# Substitutions in a nanobody against a mussel xylosyltransferase-like protein

The target was a xylosyltransferase oxt-like protein from the mussel Mytilus, possibly just one domain of it.

Target sequence: MNPDVSPTAAVSCLIKTCQNGNCVNDSCQCTPNYAGDYCQKAYSLSGCYWNDLPVELIIPLITPQICVDACIKGSYEYAGLRIGYRCKCGTNISDPFQAAMSACDVDCNGDSAYKCGGAQAMSIYHIV

The binder was a nanobody, numbered here sequentially along its chain rather than by an antibody scheme.

Starting design: EVQLVESGGGLVQAGGSLRLSCVASGITISGNSMAWYRQPPGNERDWVATIWLGFTAYADSVKGRFTVSRDNAKNTLYLQMNSLEPEDTATYYCWDNDNDIWGQGTLVTVSS

The target's site comprised a largely hydrophobic strand from Val55 to Ile59, the following Pro60 and Leu61, and a helix bearing Ile66, Asp69, Ala70, Lys73 and Gly74. Tyr76, Cys89 and the loop from Asp4 to Pro7 completed it. Initially, the binder's Trp47, Trp52, Phe55 and Trp95 packed against this surface. All structures and effects described here are computational predictions, untested at the bench.

## Arginine in place of Leu53

The binder's Leu53, in CDR2, only grazed the target's Lys73 and Gly74. With arginine there, predicted affinity decreased relative to the starting design, which remained the working design. Arg53 hydrogen-bonded to the Gly74 backbone, but perhaps paid for bringing a positive charge near Lys73.

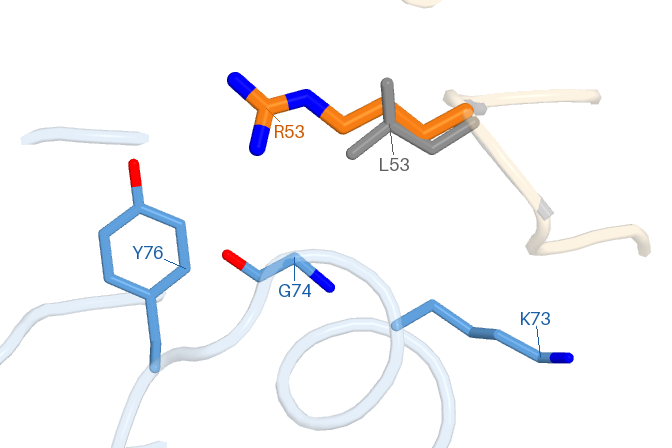
Arginine in place of Leu53 near Lys73, Gly74 and Tyr76, with the old side chain gray, the new one orange and target residues blue. The close-ups each come from a single predicted structure, whose polar contacts are dashed; the text follows the consensus of the predictions, so the two can differ.

## Valine in place of Ser33

Ser33, in CDR1, lightly touched the target's Leu57. We would expect the valine mutant to bind more strongly, and it became the working design. Val33 packed on Leu57, as did the binder's Phe55, while its Asn97 gained a hydrogen bond to the target's Ile58 backbone. A compact nonpolar group probably suited that leucine better than a hydroxyl.

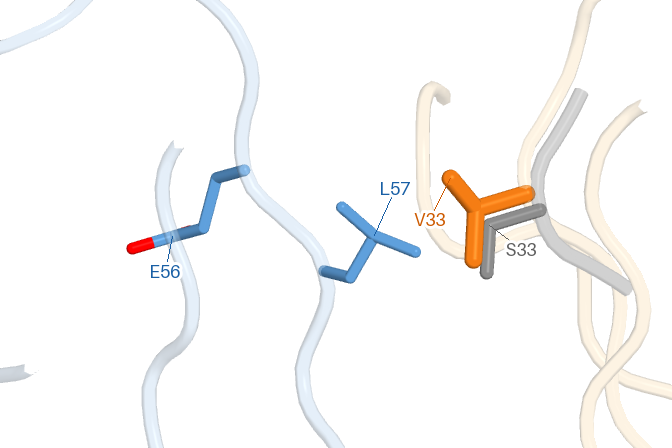
Valine in place of Ser33, with the target's Glu56 and Leu57.

## Tryptophan in place of Gly54, valine in place of Phe55

In CDR2, Gly54 brushed the target's Pro7 and Lys73, while Phe55 lay against Leu57, Ile59, Ile66, Asp69, Ala70 and Lys73. In prediction, the double mutant badly underperformed the working design. No reliable pose emerged. Added bulk at 54, loss of the ring at 55, or both could have been responsible.

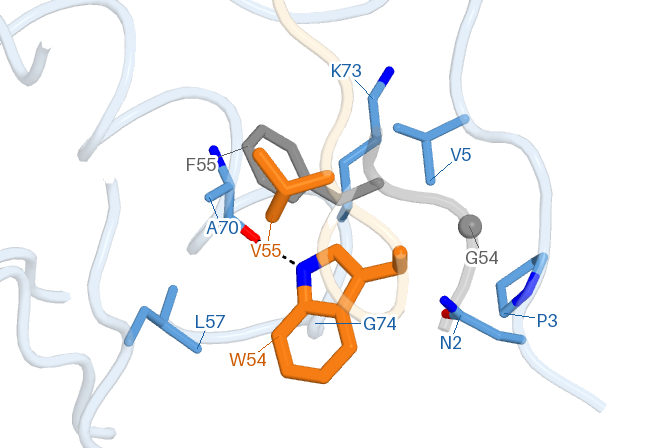
Tryptophan at 54 and valine at 55, near the target's Val5, Leu57, Ala70 and Lys73.

## Serine in place of Gly54, valine in place of Ala57

Gly54 had only its glancing contacts, and the binder's Ala57, also in CDR2, had no consistent partner. This mutant was predicted to bind more strongly than the working design, and both substitutions were kept. Ser54 packed on the target's Lys73, and Val57 reached Ile59 and Ile66. Both plausibly filled empty space, though their contributions could not be separated.

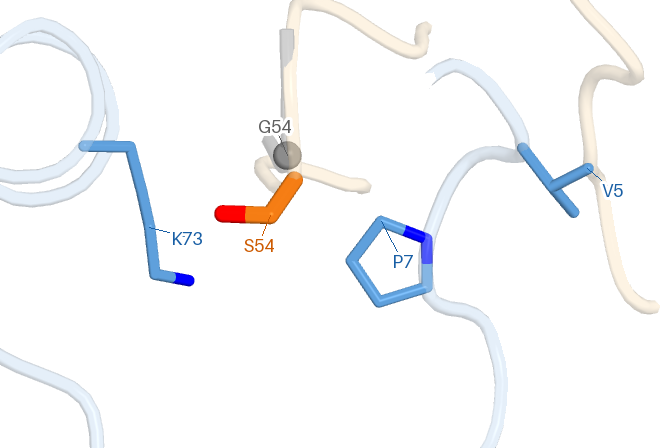
Serine in place of Gly54, with the target's Val5, Pro7 and Lys73.

## Asparagine in place of Phe55

The binder's Phe55 bridged the target's strand and helix. Asparagine sharply reduced predicted binding, and the working design stood. The mutant could not be placed with confidence, presumably because a small polar amide could not cover Leu57, Ile59 and Ile66 as the ring had.

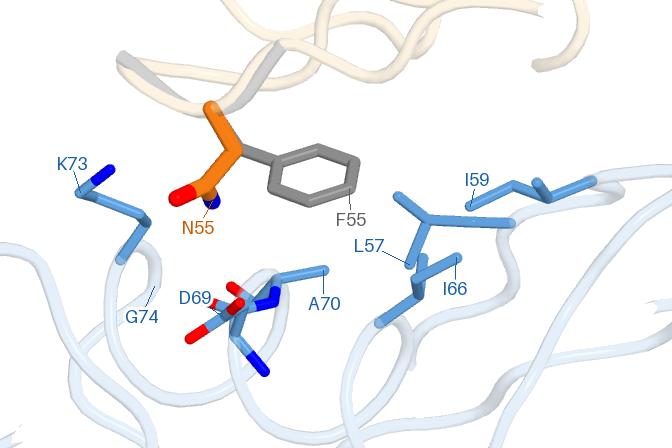
Asparagine in place of Phe55, laid onto the earlier pose beside the target's Leu57, Ile59, Ile66 and Ala70.

## Lysine in place of Phe55

The same ring also touched the target's Asp69 and Lys73. Once lysine replaced it, the binder was predicted to hold the target far more loosely, and the substitution was dropped. There was no dependable pose. Any attraction to Asp69 apparently could not make up for the lost aromatic surface.

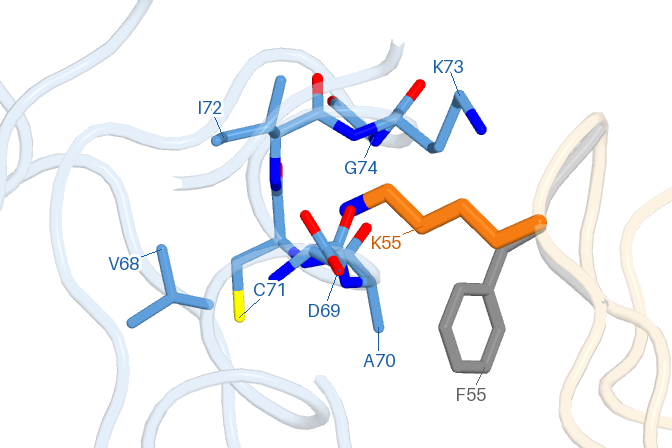
Lysine in place of Phe55, laid onto the earlier pose beside the target's Asp69, Ala70 and Lys73.

## Arginine in place of Thr50

Thr50, in CDR2, just reached the target's Ile58 and Ile59. With arginine, predicted affinity fell steeply against the working design, so threonine stayed. The binding mode was unresolved; a long, charged side chain probably fitted poorly against those isoleucines.

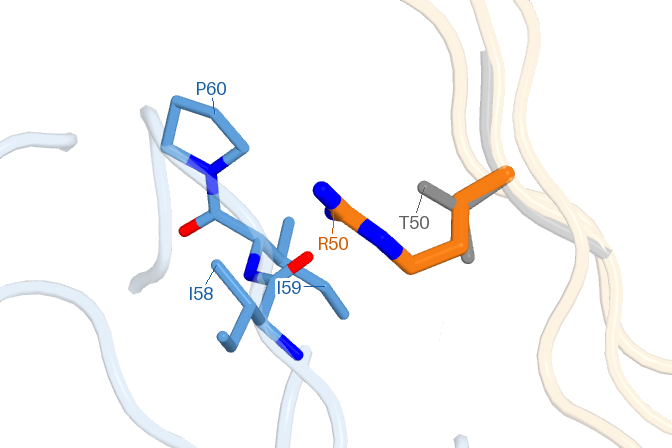
Arginine in place of Thr50, laid onto the earlier pose beside the target's Ile58, Ile59 and Pro60.

## Methionine in place of Val33, lysine in place of Leu53

Val33 rested on the target's Leu57, and Leu53 skimmed Lys73 and Gly74. We would expect much weaker binding from this mutant, which was set aside. It gave no convincing pose. Methionine may have crowded the strand, or lysine repelled Lys73, but neither was tried alone.

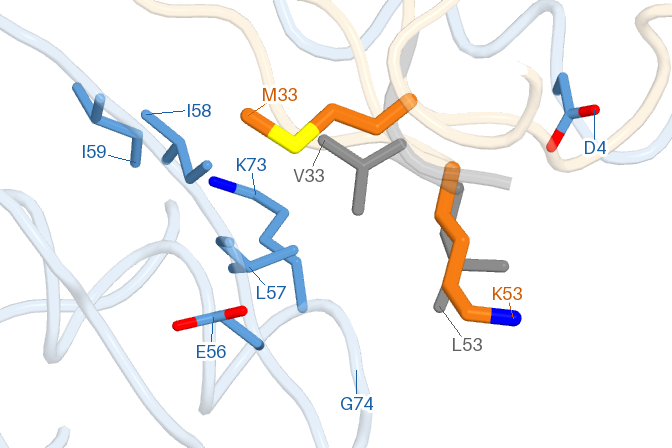
Methionine at 33 and lysine at 53, near the target's Leu57, Ile58, Lys73 and Gly74.

## Serine in place of Leu53, aspartate in place of Ser54

Leu53 sat loosely by the target's Lys73 and Gly74, and Ser54 packed on Lys73. The modelled mutant fell far short of the working design. Ser53 made no lasting contact, and Asp54 packed on Lys73 with no salt bridge evident. The binder's Tyr37 picked up the target's Pro60, but Phe55 lost Ile66, suggesting that the pair had unsettled the loop.

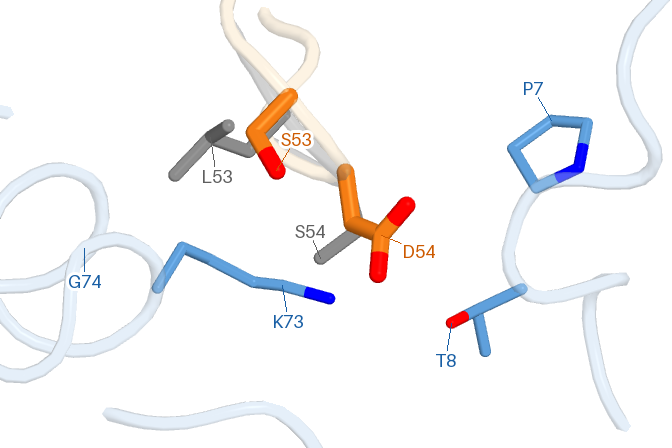
Serine at 53 and aspartate at 54, with the target's Pro7, Lys73 and Gly74.

## Isoleucine in place of Val57

The binder's Val57 packed on the target's Ile59 and Ile66. The isoleucine mutant was predicted to bind less strongly, so valine was retained. Ile57 had the same partners, leaving the loss unexplained by contacts, although the extra carbon may have been a tight fit.

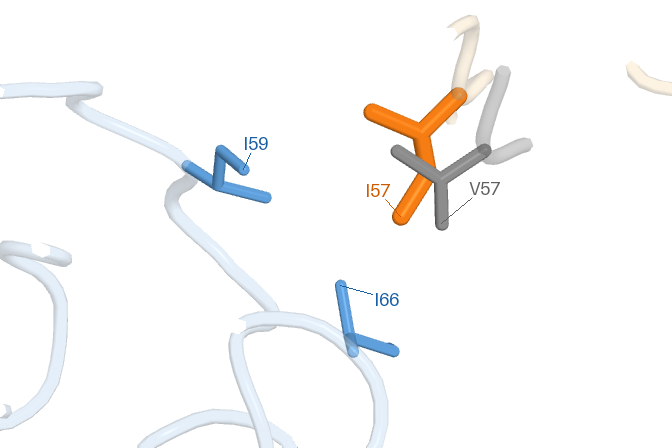
Isoleucine in place of Val57, with the target's Ile59 and Ile66.

## Asparagine in place of Leu53, leucine in place of Ser54

Both original residues lay by the target's Lys73, with Ser54 the more closely packed. Together the substitutions greatly reduced predicted binding, and neither was kept. Asn53 found no steady partner, and Leu54 packed on Pro7 instead of Lys73. Losing touch with the helix may have mattered, but either substitution could have caused the drop.

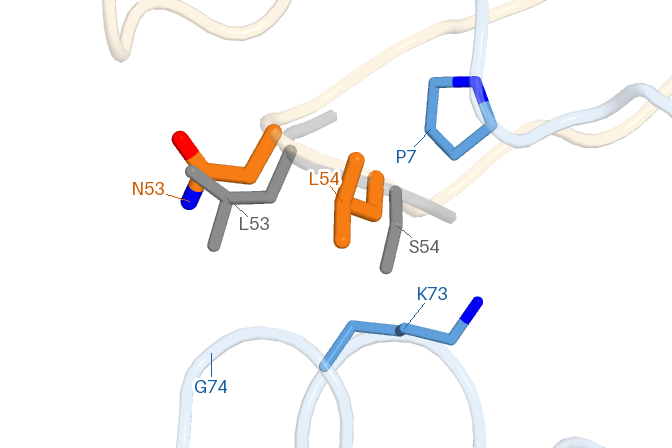
Asparagine at 53 and leucine at 54, with the target's Pro7, Lys73 and Gly74.

## Isoleucine in place of Thr50, tyrosine in place of Ser54

Thr50 grazed the target's Ile58 and Ile59, while Ser54 leaned on Lys73. With both replaced, the binder was expected to bind far more loosely, and the working design was unchanged. No trustworthy pose appeared. Tyrosine may have been too large between Pro7 and Lys73, though isoleucine could equally have disturbed the fit at the strand.

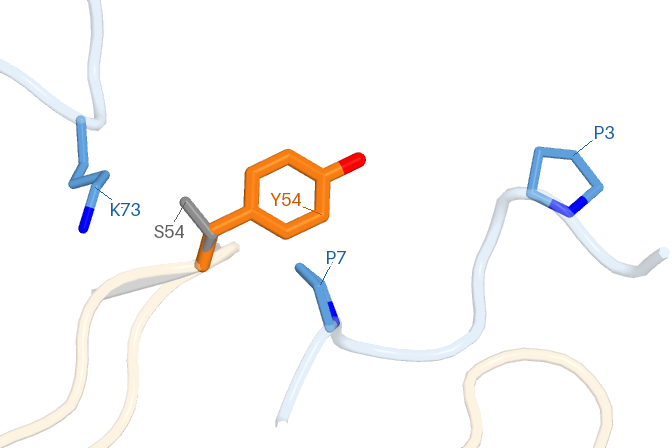
Tyrosine in place of Ser54, laid onto the earlier pose beside the target's Pro3, Pro7 and Lys73.

## Glutamine in place of Asn97

Asn97, in CDR3, packed on the target's Ile58 and hydrogen-bonded to its backbone. With glutamine, predicted affinity increased, giving a new working design. Gln97 kept those interactions, added a hydrogen bond to the Glu56 backbone and packed on Leu57, although the binder's Trp95 lost its contact with Ile58. The extra methylene seemingly let the amide reach more of the strand's backbone.

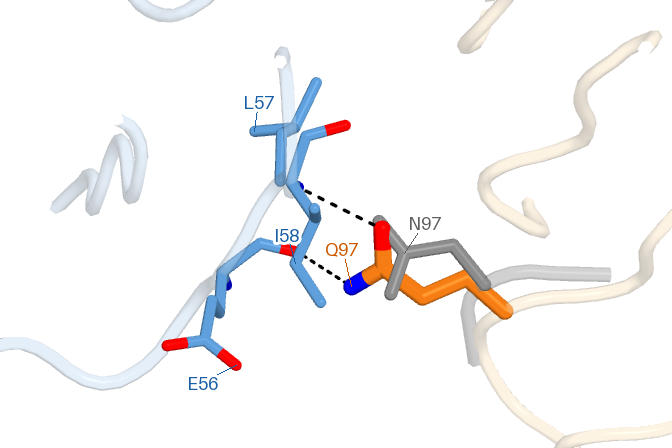
Glutamine in place of Asn97, with the target's Glu56, Leu57 and Ile58.

## Asparagine in place of Ser54

In this working design, Ser54 only brushed the target's Pro7 and Lys73. We would expect the asparagine mutant to bind about as well, and serine stayed. Asn54 packed on Lys73, but that contact apparently added little.

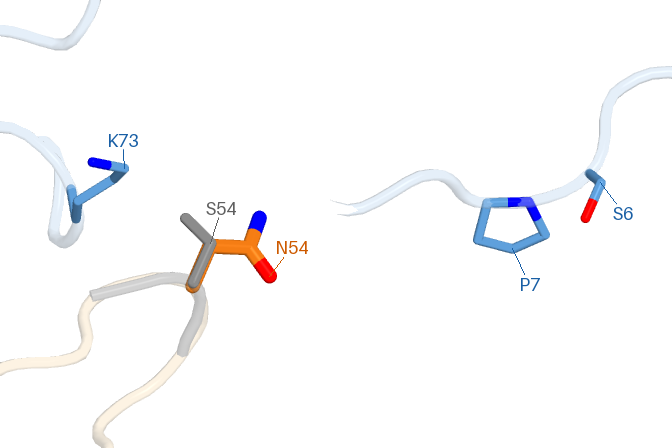
Asparagine in place of Ser54, with the target's Ser6, Pro7 and Lys73.

## Arginine in place of Leu53, valine in place of Phe55

Leu53 grazed the target's helix, while Phe55 spanned helix and strand. The mutant performed far below the working design in prediction and was discarded. The pose shifted, Arg53 had no stable contact, and Val55 retained only Ala70 and Lys73. The binder's Trp52 lost Ala70 and Gln97 lost Leu57, though Trp95 regained Ile58. Valine was probably too small to bridge the site, but arginine had also been unfavorable alone.

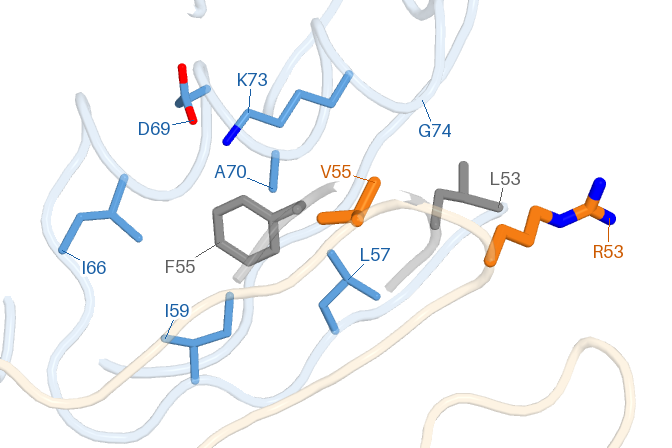
Arginine at 53 and valine at 55, with the target's Leu57, Ile59, Ile66, Ala70 and Lys73.

## Isoleucine in place of Gln97

Gln97 hydrogen-bonded to the target's backbone at Glu56 and Ile58 and packed on Leu57 and Ile58. The isoleucine mutant was predicted to bind much less strongly, so glutamine remained. Ile97 merely packed on Ile58. The binder's Thr50 gained a hydrogen bond to the Ile58 backbone and Trp95 packed on that residue, but these apparently could not replace the amide.

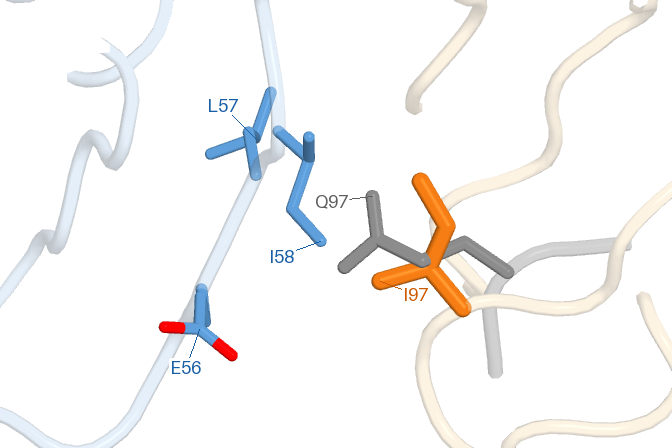
Isoleucine in place of Gln97, with the target's Glu56, Leu57 and Ile58.

## Threonine in place of Ser54

Ser54 lay lightly against the target's Pro7 and Lys73. Threonine did essentially nothing to predicted binding and was not adopted. Thr54 scarcely touched Lys73, consistent with a peripheral position that accepted small, neutral polar residues.

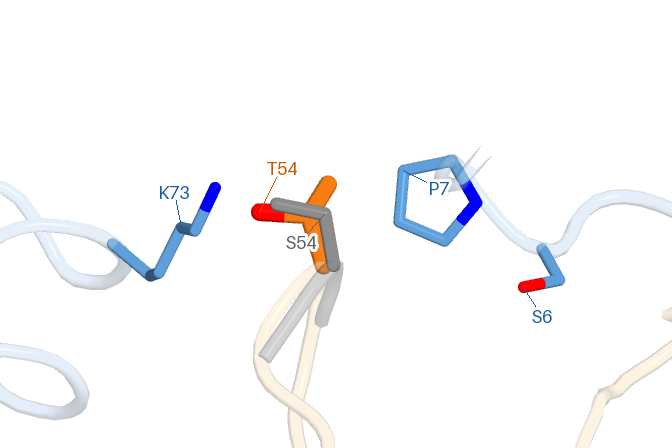
Threonine in place of Ser54, with the target's Ser6, Pro7 and Lys73.

## The final design

The best design carried valine in place of Ser33, serine in place of Gly54, valine in place of Ala57 and glutamine in place of Asn97.

Final sequence: EVQLVESGGGLVQAGGSLRLSCVASGITISGNVMAWYRQPPGNERDWVATIWLSFTVYADSVKGRFTVSRDNAKNTLYLQMNSLEPEDTATYYCWDQDNDIWGQGTLVTVSS

It was predicted to bind far better than the starting design, with a confidently modelled interface. At the rim, the binder's Thr56 packed on the target's Pro7, its Arg70 made a backbone-to-backbone hydrogen bond with Ser6, and its Asn72 packed on Asp4 and hydrogen-bonded to that residue's backbone.

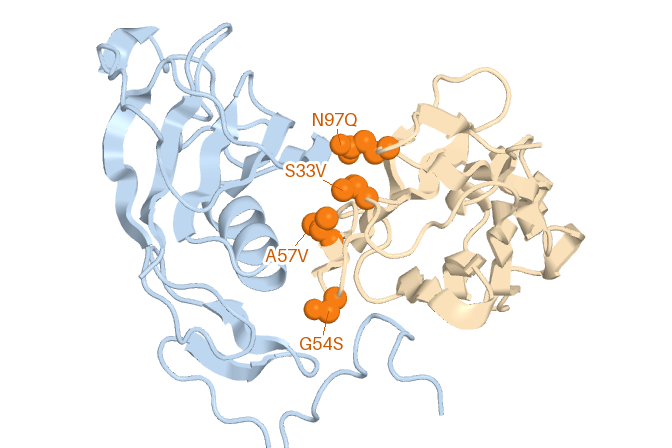
The final complex, with the target pale blue, the binder pale orange and side chains differing from the start as orange spheres.

## What this target wants from a binder

The predictions favored an aromatic core, with the binder's Phe55 bridging the target's strand and helix. Trp47 covered the target's Ile59, Pro60 and Leu61, and Trp52 its Val55, Leu57, Ala70, Gly74, Tyr76 and Cys89, although neither tryptophan was varied. Around that core, they favored compact valines at binder positions 33 and 57, and a glutamine at 97 able to hydrogen-bond to the strand's backbone. Serine, asparagine and threonine served about equally at 54.

They argued against giving up the ring at 55 or the amide at 97, against arginine at 50 or 53, and against enlarging Val57 to isoleucine. Bulky or acidic residues at 54 also appeared only in poorly scoring mutants, but always alongside another substitution, so that warning was less certain.